Designing a minibinder for adenylyl-sulfate kinase

The starting design is a 72-residue minibinder that rests its first helix, the end of its third helix and its C-terminal tail against adenylyl-sulfate kinase from Bacillales. All structures and binding changes described here are computed predictions, not laboratory observations.

Target sequence: MQKGLVIWFTGLPNAGKTTISKLLEKELKLKGYDVERIDSDEVPRSLTKELSSDWFIRQKQKSTNIIYVAKLLYKHCIIVLISSVGRLRKMRETARNEIDDFVEIYLRCSLNTRLERDQLAKYSRYPSTIHYYEEPNHPEMIIDTDQLSPNDAVQQILDYLSAHGMIAGAKVDEYT

Starting binder sequence: QSIYDKMTLDQQNLVFHIGVKIRAGDEVELTKEQKKIFIEVAKELGAKDTEEAFDKIGKIAKEVNKNIPDID

The predicted pose of the binder on its target:
């Protein structure tokens, strides 16, 4: 029986969170796992954006909502992939403290590359606050997405999960 | 035009950073470079000491927080 797992993809906007989480979801589903994504850009606005008008309070509110949904899925043995900046480190640490099988993946990406990817003009509209981000102290993985293709990043994540017994070793299935 | 809007980008970033740490109840630790920027801001705000500077910065940062949209 598969244990539940929560993977939090953290990183500044345009660091590759959505792209990598979608690719990982695809690979895990092909391996027969039950997977759900929680992406801050895709969930109903009432969960992440239509909250307090105060930025600081809103960061705490949205993290509370995301963690609640993740825990609900996790207890039913679903692999949960969170794609959210999670700008305050304490909020990601709350998830780590409340979820036994928690993996924090820091998608690190240079400012220049994030600006080149900025098709929605996120950085030109709100430059002073969009940079606020508290880096993880002890993430399980750091992936430099400006140096690694999305497919190579996903393979590194799959290798990590397999090596830590969070998923089955995929290479054995090819010969049986 | 608010005094925050007249600050340099480095000053604005410091004010926002300090504001977040104050509201989180975290200790405010500044690098050597951030201390130089802090002194500039404190002078511009007319603060007489460090405690007054933090109080003024916290109020400015709280006001700045009120209408910032979320971007992920």
């Amino acid at each position: 029986m598969q244990k539940g797992l929560v993977i939090w993809f953290t990183g500044l906007p345009n660091a590759g969170k959505t792209t990598i989480s979608k690719l990982l979801e695809k690979e895990l589903k092909l391996k027969g796992y039950d997977v759900e994504r929680i992406d801050s850009d895709e969930v109903p606005r009432s969960l992440t954006k239509e909250l307090s008008s105060d930025w600081f309070i809103r960061q705490k509110q949205k993290s509370t909502n995301i963690i609640y949904v993740a825990k609900l899925l996790y207890k039913h043995c679903i692999i949960v992939l969170i794609s959210s900046v999670g700008r305050l480190r304490k909020m990601r640490e709350t998830a780590r403290n409340e979820i036994d099988d928690f993996v924090e993946i820091y998608l690190r990406c240079s400012l220049n590359t994030r600006l080149e990817r900025d098709q929605l003009a996120k950085y030109s509209r709100y430059p002073s606050t969009i940079h606020y981000y508290e880096e993880p102290n002890h993430p399980e993985m750091i992936i430099d997405t400006d140096q690694l293709s999305p497919n190579d990043a996903v393979q590194q994540i799959l290798d990590y999960l397999s090596a830590h017994g969070m998923i089955a070793g995929a290479k054995v299935d090819e010969y049986t | 035009q608010s005094i925050y809007d007249k600050m340099t980008l480095d000053q604005q970033n410091l004010v926002f950073h300090i504001g977040v740490k104050i509201r989180a109840g975290d200790e405010v630790e500044l690098t050597k470079e951030q201390k130089k920027i802090f002194i500039e801001v404190a002078k511009e705000l007319g603060a007489k000491d460090t405690e007054e500077a933090f109080d003024k910065i916290g109020k400015i940062a709280k006001e700045v927080n009120k209408n910032i949209p979320d971007i992920d």

On the binder's helix 1, Phe16, His17, Val20 and Ala24 cover a target patch built around Trp55, Phe56 and Tyr132, while Lys21 and Arg23 pair with target Glu134 and Asp54. Binder Asn65, on helix 3, lies against target Trp55. The tail, Ile68 to Asp72, runs past target Arg58, Lys62, Arg87, Lys122 and Tyr126. Each variant mutates the binder, starting from the best design so far.

1. Q: Would you expect Ala24 to Asp to damage the interface? A: Yes, predicted binding suffers. Ala24, on helix 1, rests against target Phe56. Asp keeps that contact and adds salt bridges to target Lys60 and Lys90, but binder Lys21 loses its bridge to target Glu134, and binder Asn65 its hydrogen bond to the Phe56 backbone. The new pairings may not repay those losses and the cost of placing a charge beside an aromatic ring.

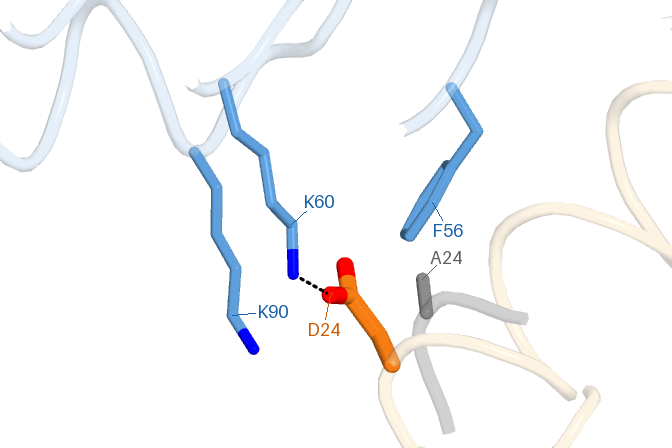
Binder Ala24 to Asp, with the old side chain in gray, the new one in orange, and target Phe56, Lys60 and Lys90 in blue. Each close-up shows one of several predicted models, with close polar atoms joined by dashes; the text goes by what most predictions agree on, which may be fewer bonds.

2. Q: Is binding preserved with Gln12 to Leu and Lys21 to Met? A: No, it is predicted to fall sharply. On helix 1, Gln12 only grazes target Ser128, whereas Lys21 forms a salt bridge to target Glu134 that neutral Met cannot make. That loss is a plausible cause, but the variant cannot be placed reliably on the target, and neither mutation is tested alone.

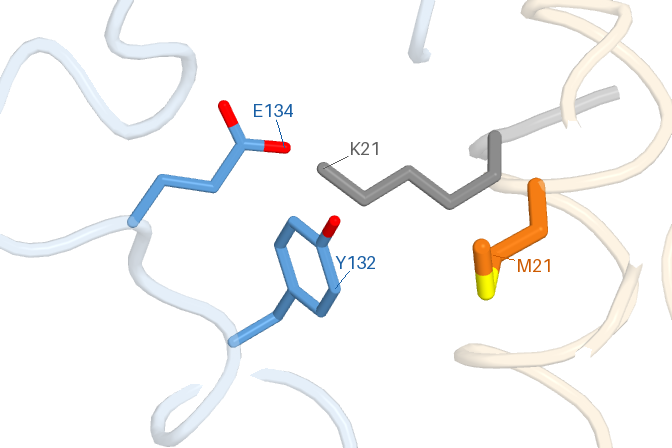
Binder Lys21 to Met, with target Tyr132 and Glu134.

3. Q: Do Arg23 to Asp and Lys66 to Arg improve binding? A: No, they make predicted binding much worse. Arg23, on helix 1, pairs with target Asp54 and lies against Phe56; Lys66, on helix 3, just brushes target Ser53. No dependable bound arrangement emerges. Reversing the charge beside Asp54 could turn attraction into repulsion, although the mutation at 66 may also contribute.

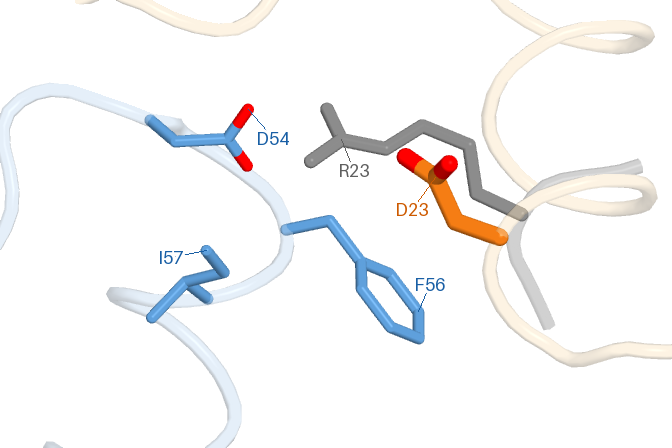
Binder Arg23 to Asp, with target Asp54, Phe56 and Ile57.

4. Q: Is Asn65 to Met an improvement or a regression over the best design so far? A: A predicted improvement, and it is carried forward. Met keeps both the backbone hydrogen bond and the packing with target Trp55, while giving up Asn's hydrogen bond to the target Phe56 backbone. A flexible, nonpolar side chain may suit the tryptophan ring better than an amide does.

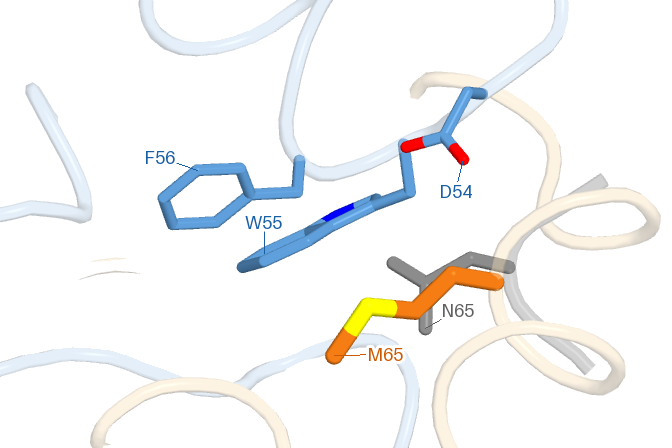
Binder Asn65 to Met, with target Asp54, Trp55 and Phe56.

5. Q: Do Tyr4 to Ile, Gln12 to Leu, Asp26 to Pro and Pro69 to Leu damage the interface? A: Yes, predicted binding suffers badly. Binder positions 4 and 12 have little target contact before or after. In the loop following helix 1, Pro26 gives up Asp's salt bridge to target Lys90, and nearby Ala24 loses its contacts with target Phe56 and Lys90. In the tail, Leu69 meets target Tyr126 as Pro did. Adding one proline and removing another may disturb the backbone, but no single mutation can be blamed.

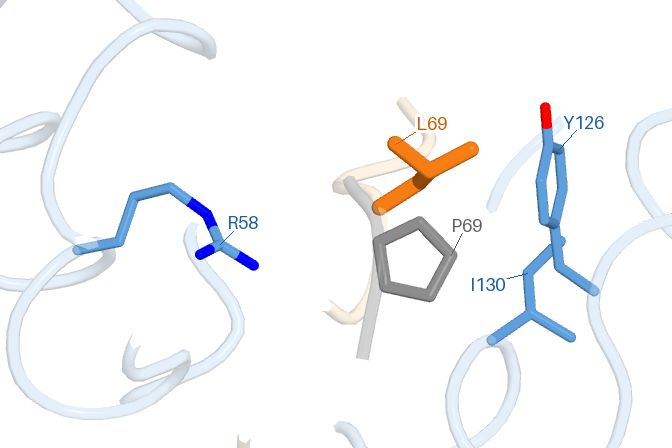
Binder Pro69 to Leu, with target Arg58, Tyr126 and Ile130.

6. Q: Is binding preserved with Tyr4 to Asn and Asp26 to Glu? A: Yes, predicted binding is essentially unchanged, and the mutations are not kept. Asn4 drops a faint contact with target Thr129. Glu26 sits near the like-charged target Glu134 instead of pairing with Lys90, and binder Ala24 loses its backbone hydrogen bond to that lysine. These links to Lys90 therefore appear dispensable here.

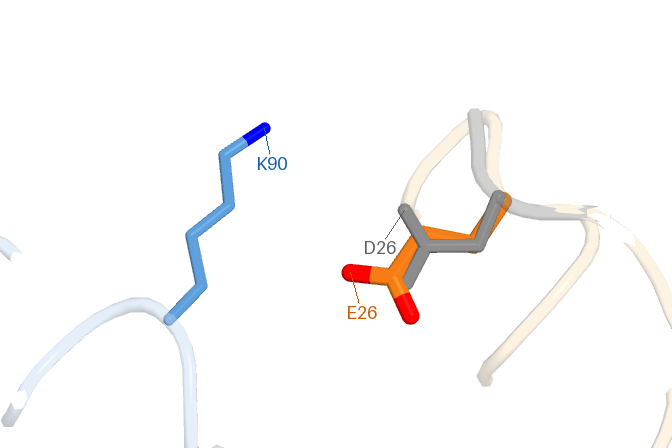
Binder Asp26 to Glu, with target Lys90.

7. Q: Do Val20 to Thr, Ala24 to Leu, Asp26 to Phe and Asp72 to Asn improve binding? A: No, computed binding is far worse. Beforehand, Val20 sits against target Trp55 and Tyr132, Ala24 against target Phe56, and Asp26 pairs with target Lys90; the terminal Asp72 hydrogen-bonds to target Ser40 and Lys122. The variant has no trustworthy bound structure. A hydroxyl in the aromatic patch, added bulk and lost charges are all possible causes.

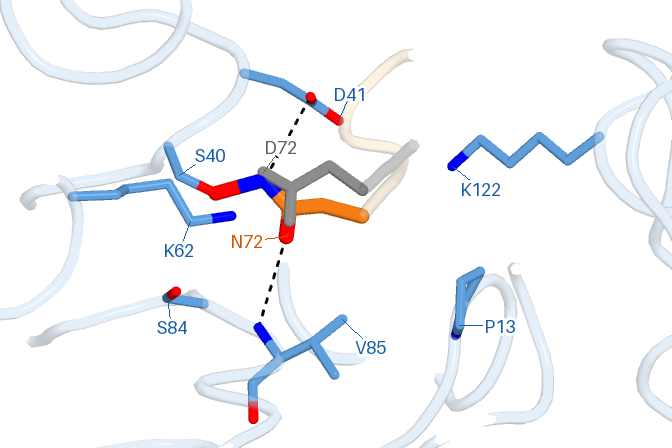
Binder Asp72 to Asn, with target residues including Ser40, Asp41, Lys62 and Lys122.

8. Q: Is Val20 to Leu with Asp70 to Trp an improvement or a regression? A: A large predicted regression. Val20 nestles against target Trp55 and Tyr132, and the tail's Asp70 forms salt bridges to target Arg58 and Lys62. Leu may crowd the aromatic patch, and Trp brings bulk without charge to a basic surface. Both ideas remain tentative, since the binder's placement becomes uncertain.

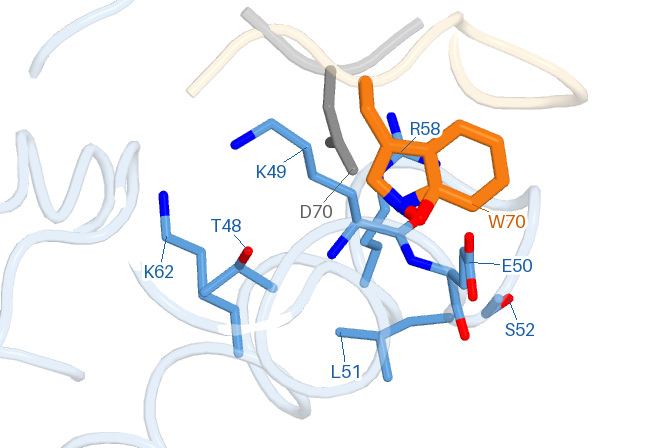
Binder Asp70 to Trp, with target residues including Lys49, Arg58 and Lys62.

9. Q: Would Leu9 to Glu, Val64 to Tyr, Ile68 to Gln and Ile71 to Val harm the interface? A: No, predicted binding benefits, and all four are carried forward. Glu9, on helix 1, loses a marginal contact with target Ser128, while Tyr64, on helix 3, newly skims target Pro127 and Thr129. Gln68 keeps its contact with target Trp55 and its backbone bond to Arg58, but leaves Ile130. Val71 retains target Arg87, Lys122, Tyr126 and Ile130, but leaves His131. These small shifts do not clearly explain the gain, which belongs to the set.

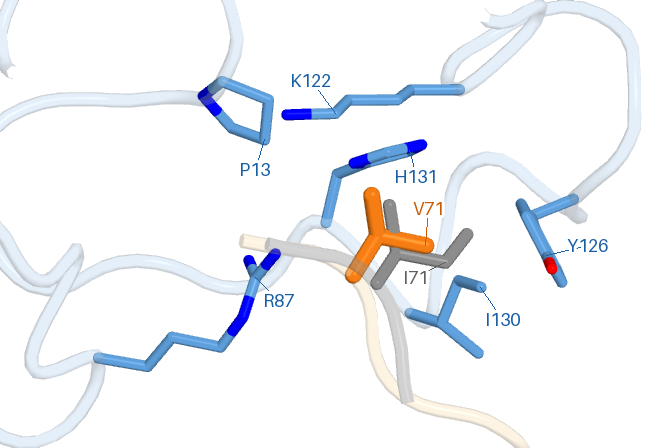
Binder Ile71 to Val, with target Pro13, Arg87, Lys122, Tyr126, Ile130 and His131.

10. Q: Is binding preserved with Phe16 to His, Met65 to Phe, Gln68 to Met and Asp72 to Glu? A: No, modelled binding is greatly reduced. His16, on helix 1, keeps target Tyr132 but loses Trp55 and Thr129. Phe65 and Met68 reach more aromatic residues, yet lose their backbone hydrogen bonds to target Trp55 and Arg58, respectively. Glu72 still pairs with target Lys62, but its backbone bond moves from target Lys122 to Lys17. The added packing seems a poor substitute for the anchors lost.

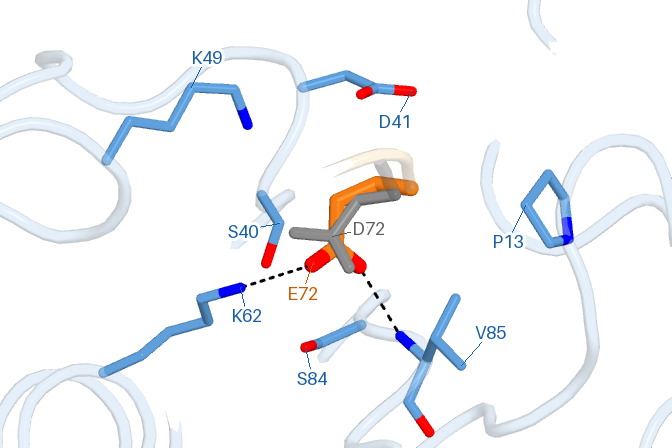
Binder Asp72 to Glu, with target residues including Ser40, Asp41, Lys62 and Val85.

11. Q: Do Tyr4 to Lys, Glu9 to Asp, Ala24 to Leu and Lys66 to Ala improve binding? A: No, they weaken predicted binding. Position 4 stays off the interface, and Asp9 settles against target Ser128. Leu24 still meets target Phe56 but loses the backbone bond to Lys90, while Ala66 loses backbone bonds to target Ser53 and Asp54. Taken with the earlier variants, this suggests that position 24 prefers a small residue, though the losses at 66 could matter as much.

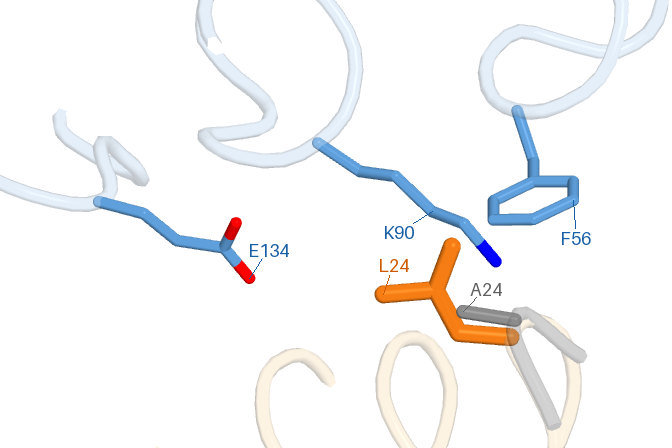
Binder Ala24 to Leu, with target Phe56, Lys90 and Glu134.

12. Q: Is Asp26 to Gly with Asp70 to Leu an improvement or a regression? A: A regression in computed binding. Gly26 lets go of target Lys90. Leu70 trades a hydrogen bond to target Gln59 and a salt bridge to Lys62 for packing against target Lys49 and Arg58 and a backbone bond to Tyr126. Binder Val71 and Asp72 also lose their bonds to target Arg87 and Ser40. Because variant 6 tolerates losing the Lys90 bridge, the rearranged tail is the likelier cause.

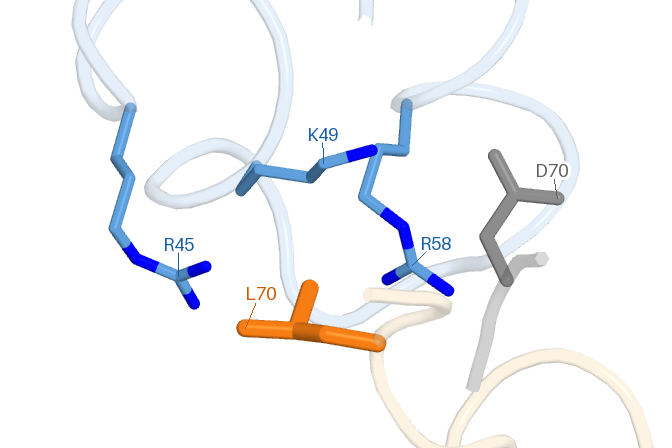
Binder Asp70 to Leu, with the old binder overlaid on the new pose beside target Arg45, Lys49 and Arg58.

13. Q: Do His17 to Phe and Glu44 to Arg damage the interface? A: No, binding is expected to benefit, and both are carried forward. Phe17, on helix 1, lies against target Tyr132 as His did, and binder Tyr64 now rests on target Thr129. Position 44, on helix 2, makes no lasting target contact in either form. A less polar ring may suit Tyr132 better, but an indirect effect of the charge reversal cannot be excluded.

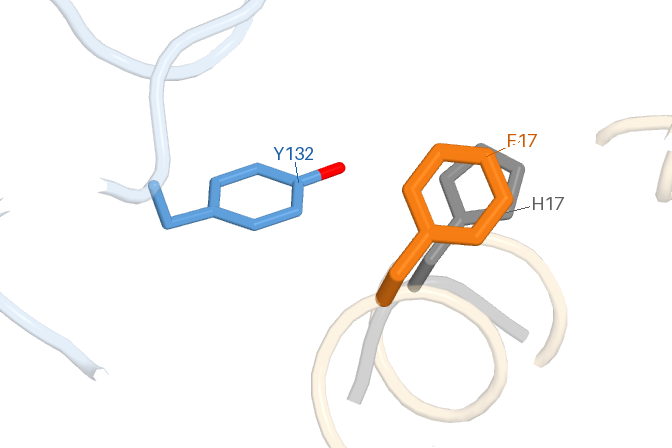
Binder His17 to Phe, with target Tyr132.

14. Q: Is binding preserved with Asn67 to Ala? A: No, predicted binding is reduced. At this position at the end of helix 3, both residues only graze target Ser53, so direct contacts explain little. Binder Met65 does lose its packing against target Trp55, hinting that Asn67 helps shape the junction between helix and tail.

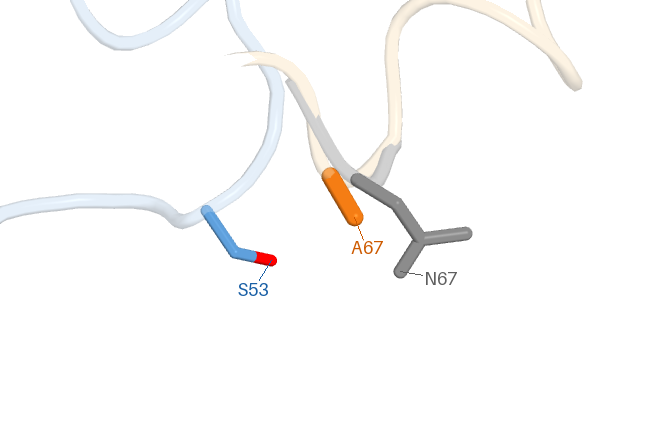
Binder Asn67 to Ala, with target Ser53.

15. Q: Does Gln68 to Met alone improve binding? A: No, it makes modelled binding worse. Met keeps the contact with target Trp55 and the backbone bond to Arg58, and also reaches Ile130. Elsewhere, however, binder Val20 comes off target Phe56 and binder Tyr64 off target Thr129. Polar Gln at the start of the tail may let those residues seat better.

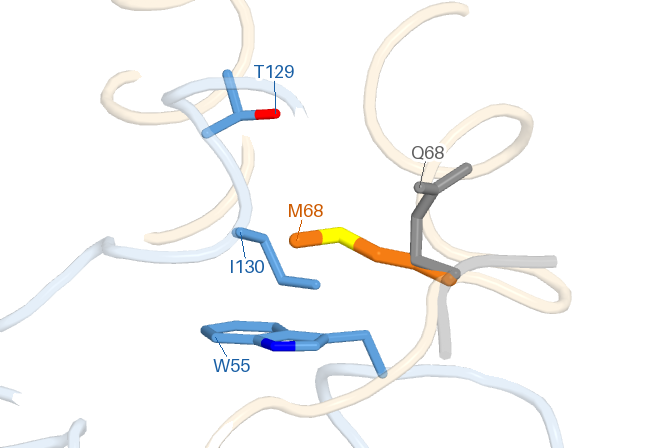
Binder Gln68 to Met, with target Trp55, Thr129 and Ile130.

16. Q: Is Phe16 to Trp an improvement or a regression over the best design so far? A: A predicted regression. Trp retains target Trp55, Thr129 and Tyr132, adding Ile130 and a hydrogen bond to the Thr129 backbone. Meanwhile, binder Tyr64 and Val71 lose their packing against target Thr129 and Ile130. The larger ring may gain its contacts by displacing its neighbors.

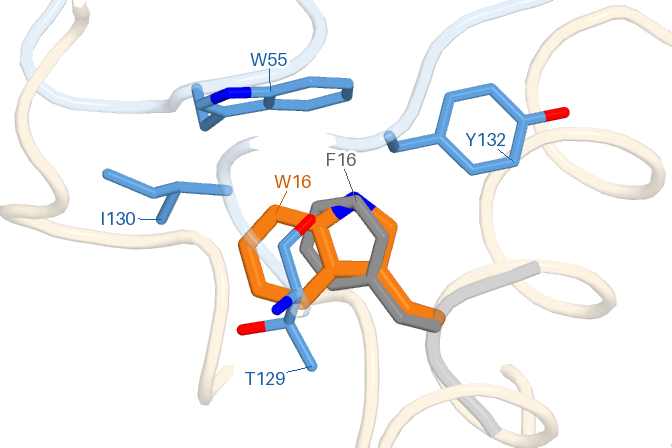
Binder Phe16 to Trp, with target Trp55, Thr129, Ile130 and Tyr132.

The best design overall is variant 13, which carries Leu9 to Glu, His17 to Phe, Glu44 to Arg, Val64 to Tyr, Asn65 to Met, Ile68 to Gln and Ile71 to Val. It is predicted to bind far better than the start, and its interface is modelled with confidence.

Final binder sequence: QSIYDKMTEDQQNLVFFIGVKIRAGDEVELTKEQKKIFIEVAKRLGAKDTEEAFDKIGKIAKEYMKNQPDVD

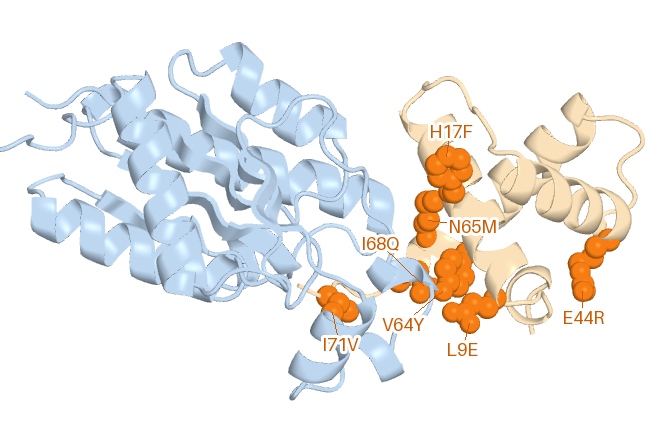
The final complex, with the target in pale blue, the binder in pale orange and side chains that differ from the start as orange spheres.

Against the target's Trp55, Phe56 and Tyr132, the predictions favor a nonpolar binder face of carefully matched size: Phe at 16 and 17, compact Val20 and Ala24, and flexible Met65. Of the retained mutations, only Met65 shows its benefit in isolation. Around this face, the favored design keeps Lys21 and Arg23 opposite target Glu134 and Asp54, and sets Tyr64 on target Thr129.

In the tail, the predictions favor Gln over Met at 68, Pro69 and Val71 against target Tyr126, and acidic Asp70 and Asp72 near target Lys62, with Asn67 kept just upstream. Backbone hydrogen bonds from binder positions 65, 66, 68, 71 and 72 pin this stretch to the target. The predictions argue against enlarging positions 16 or 24, removing the paired charges on helix 1 or the tail, and gaining contacts at one position at the expense of its neighbors.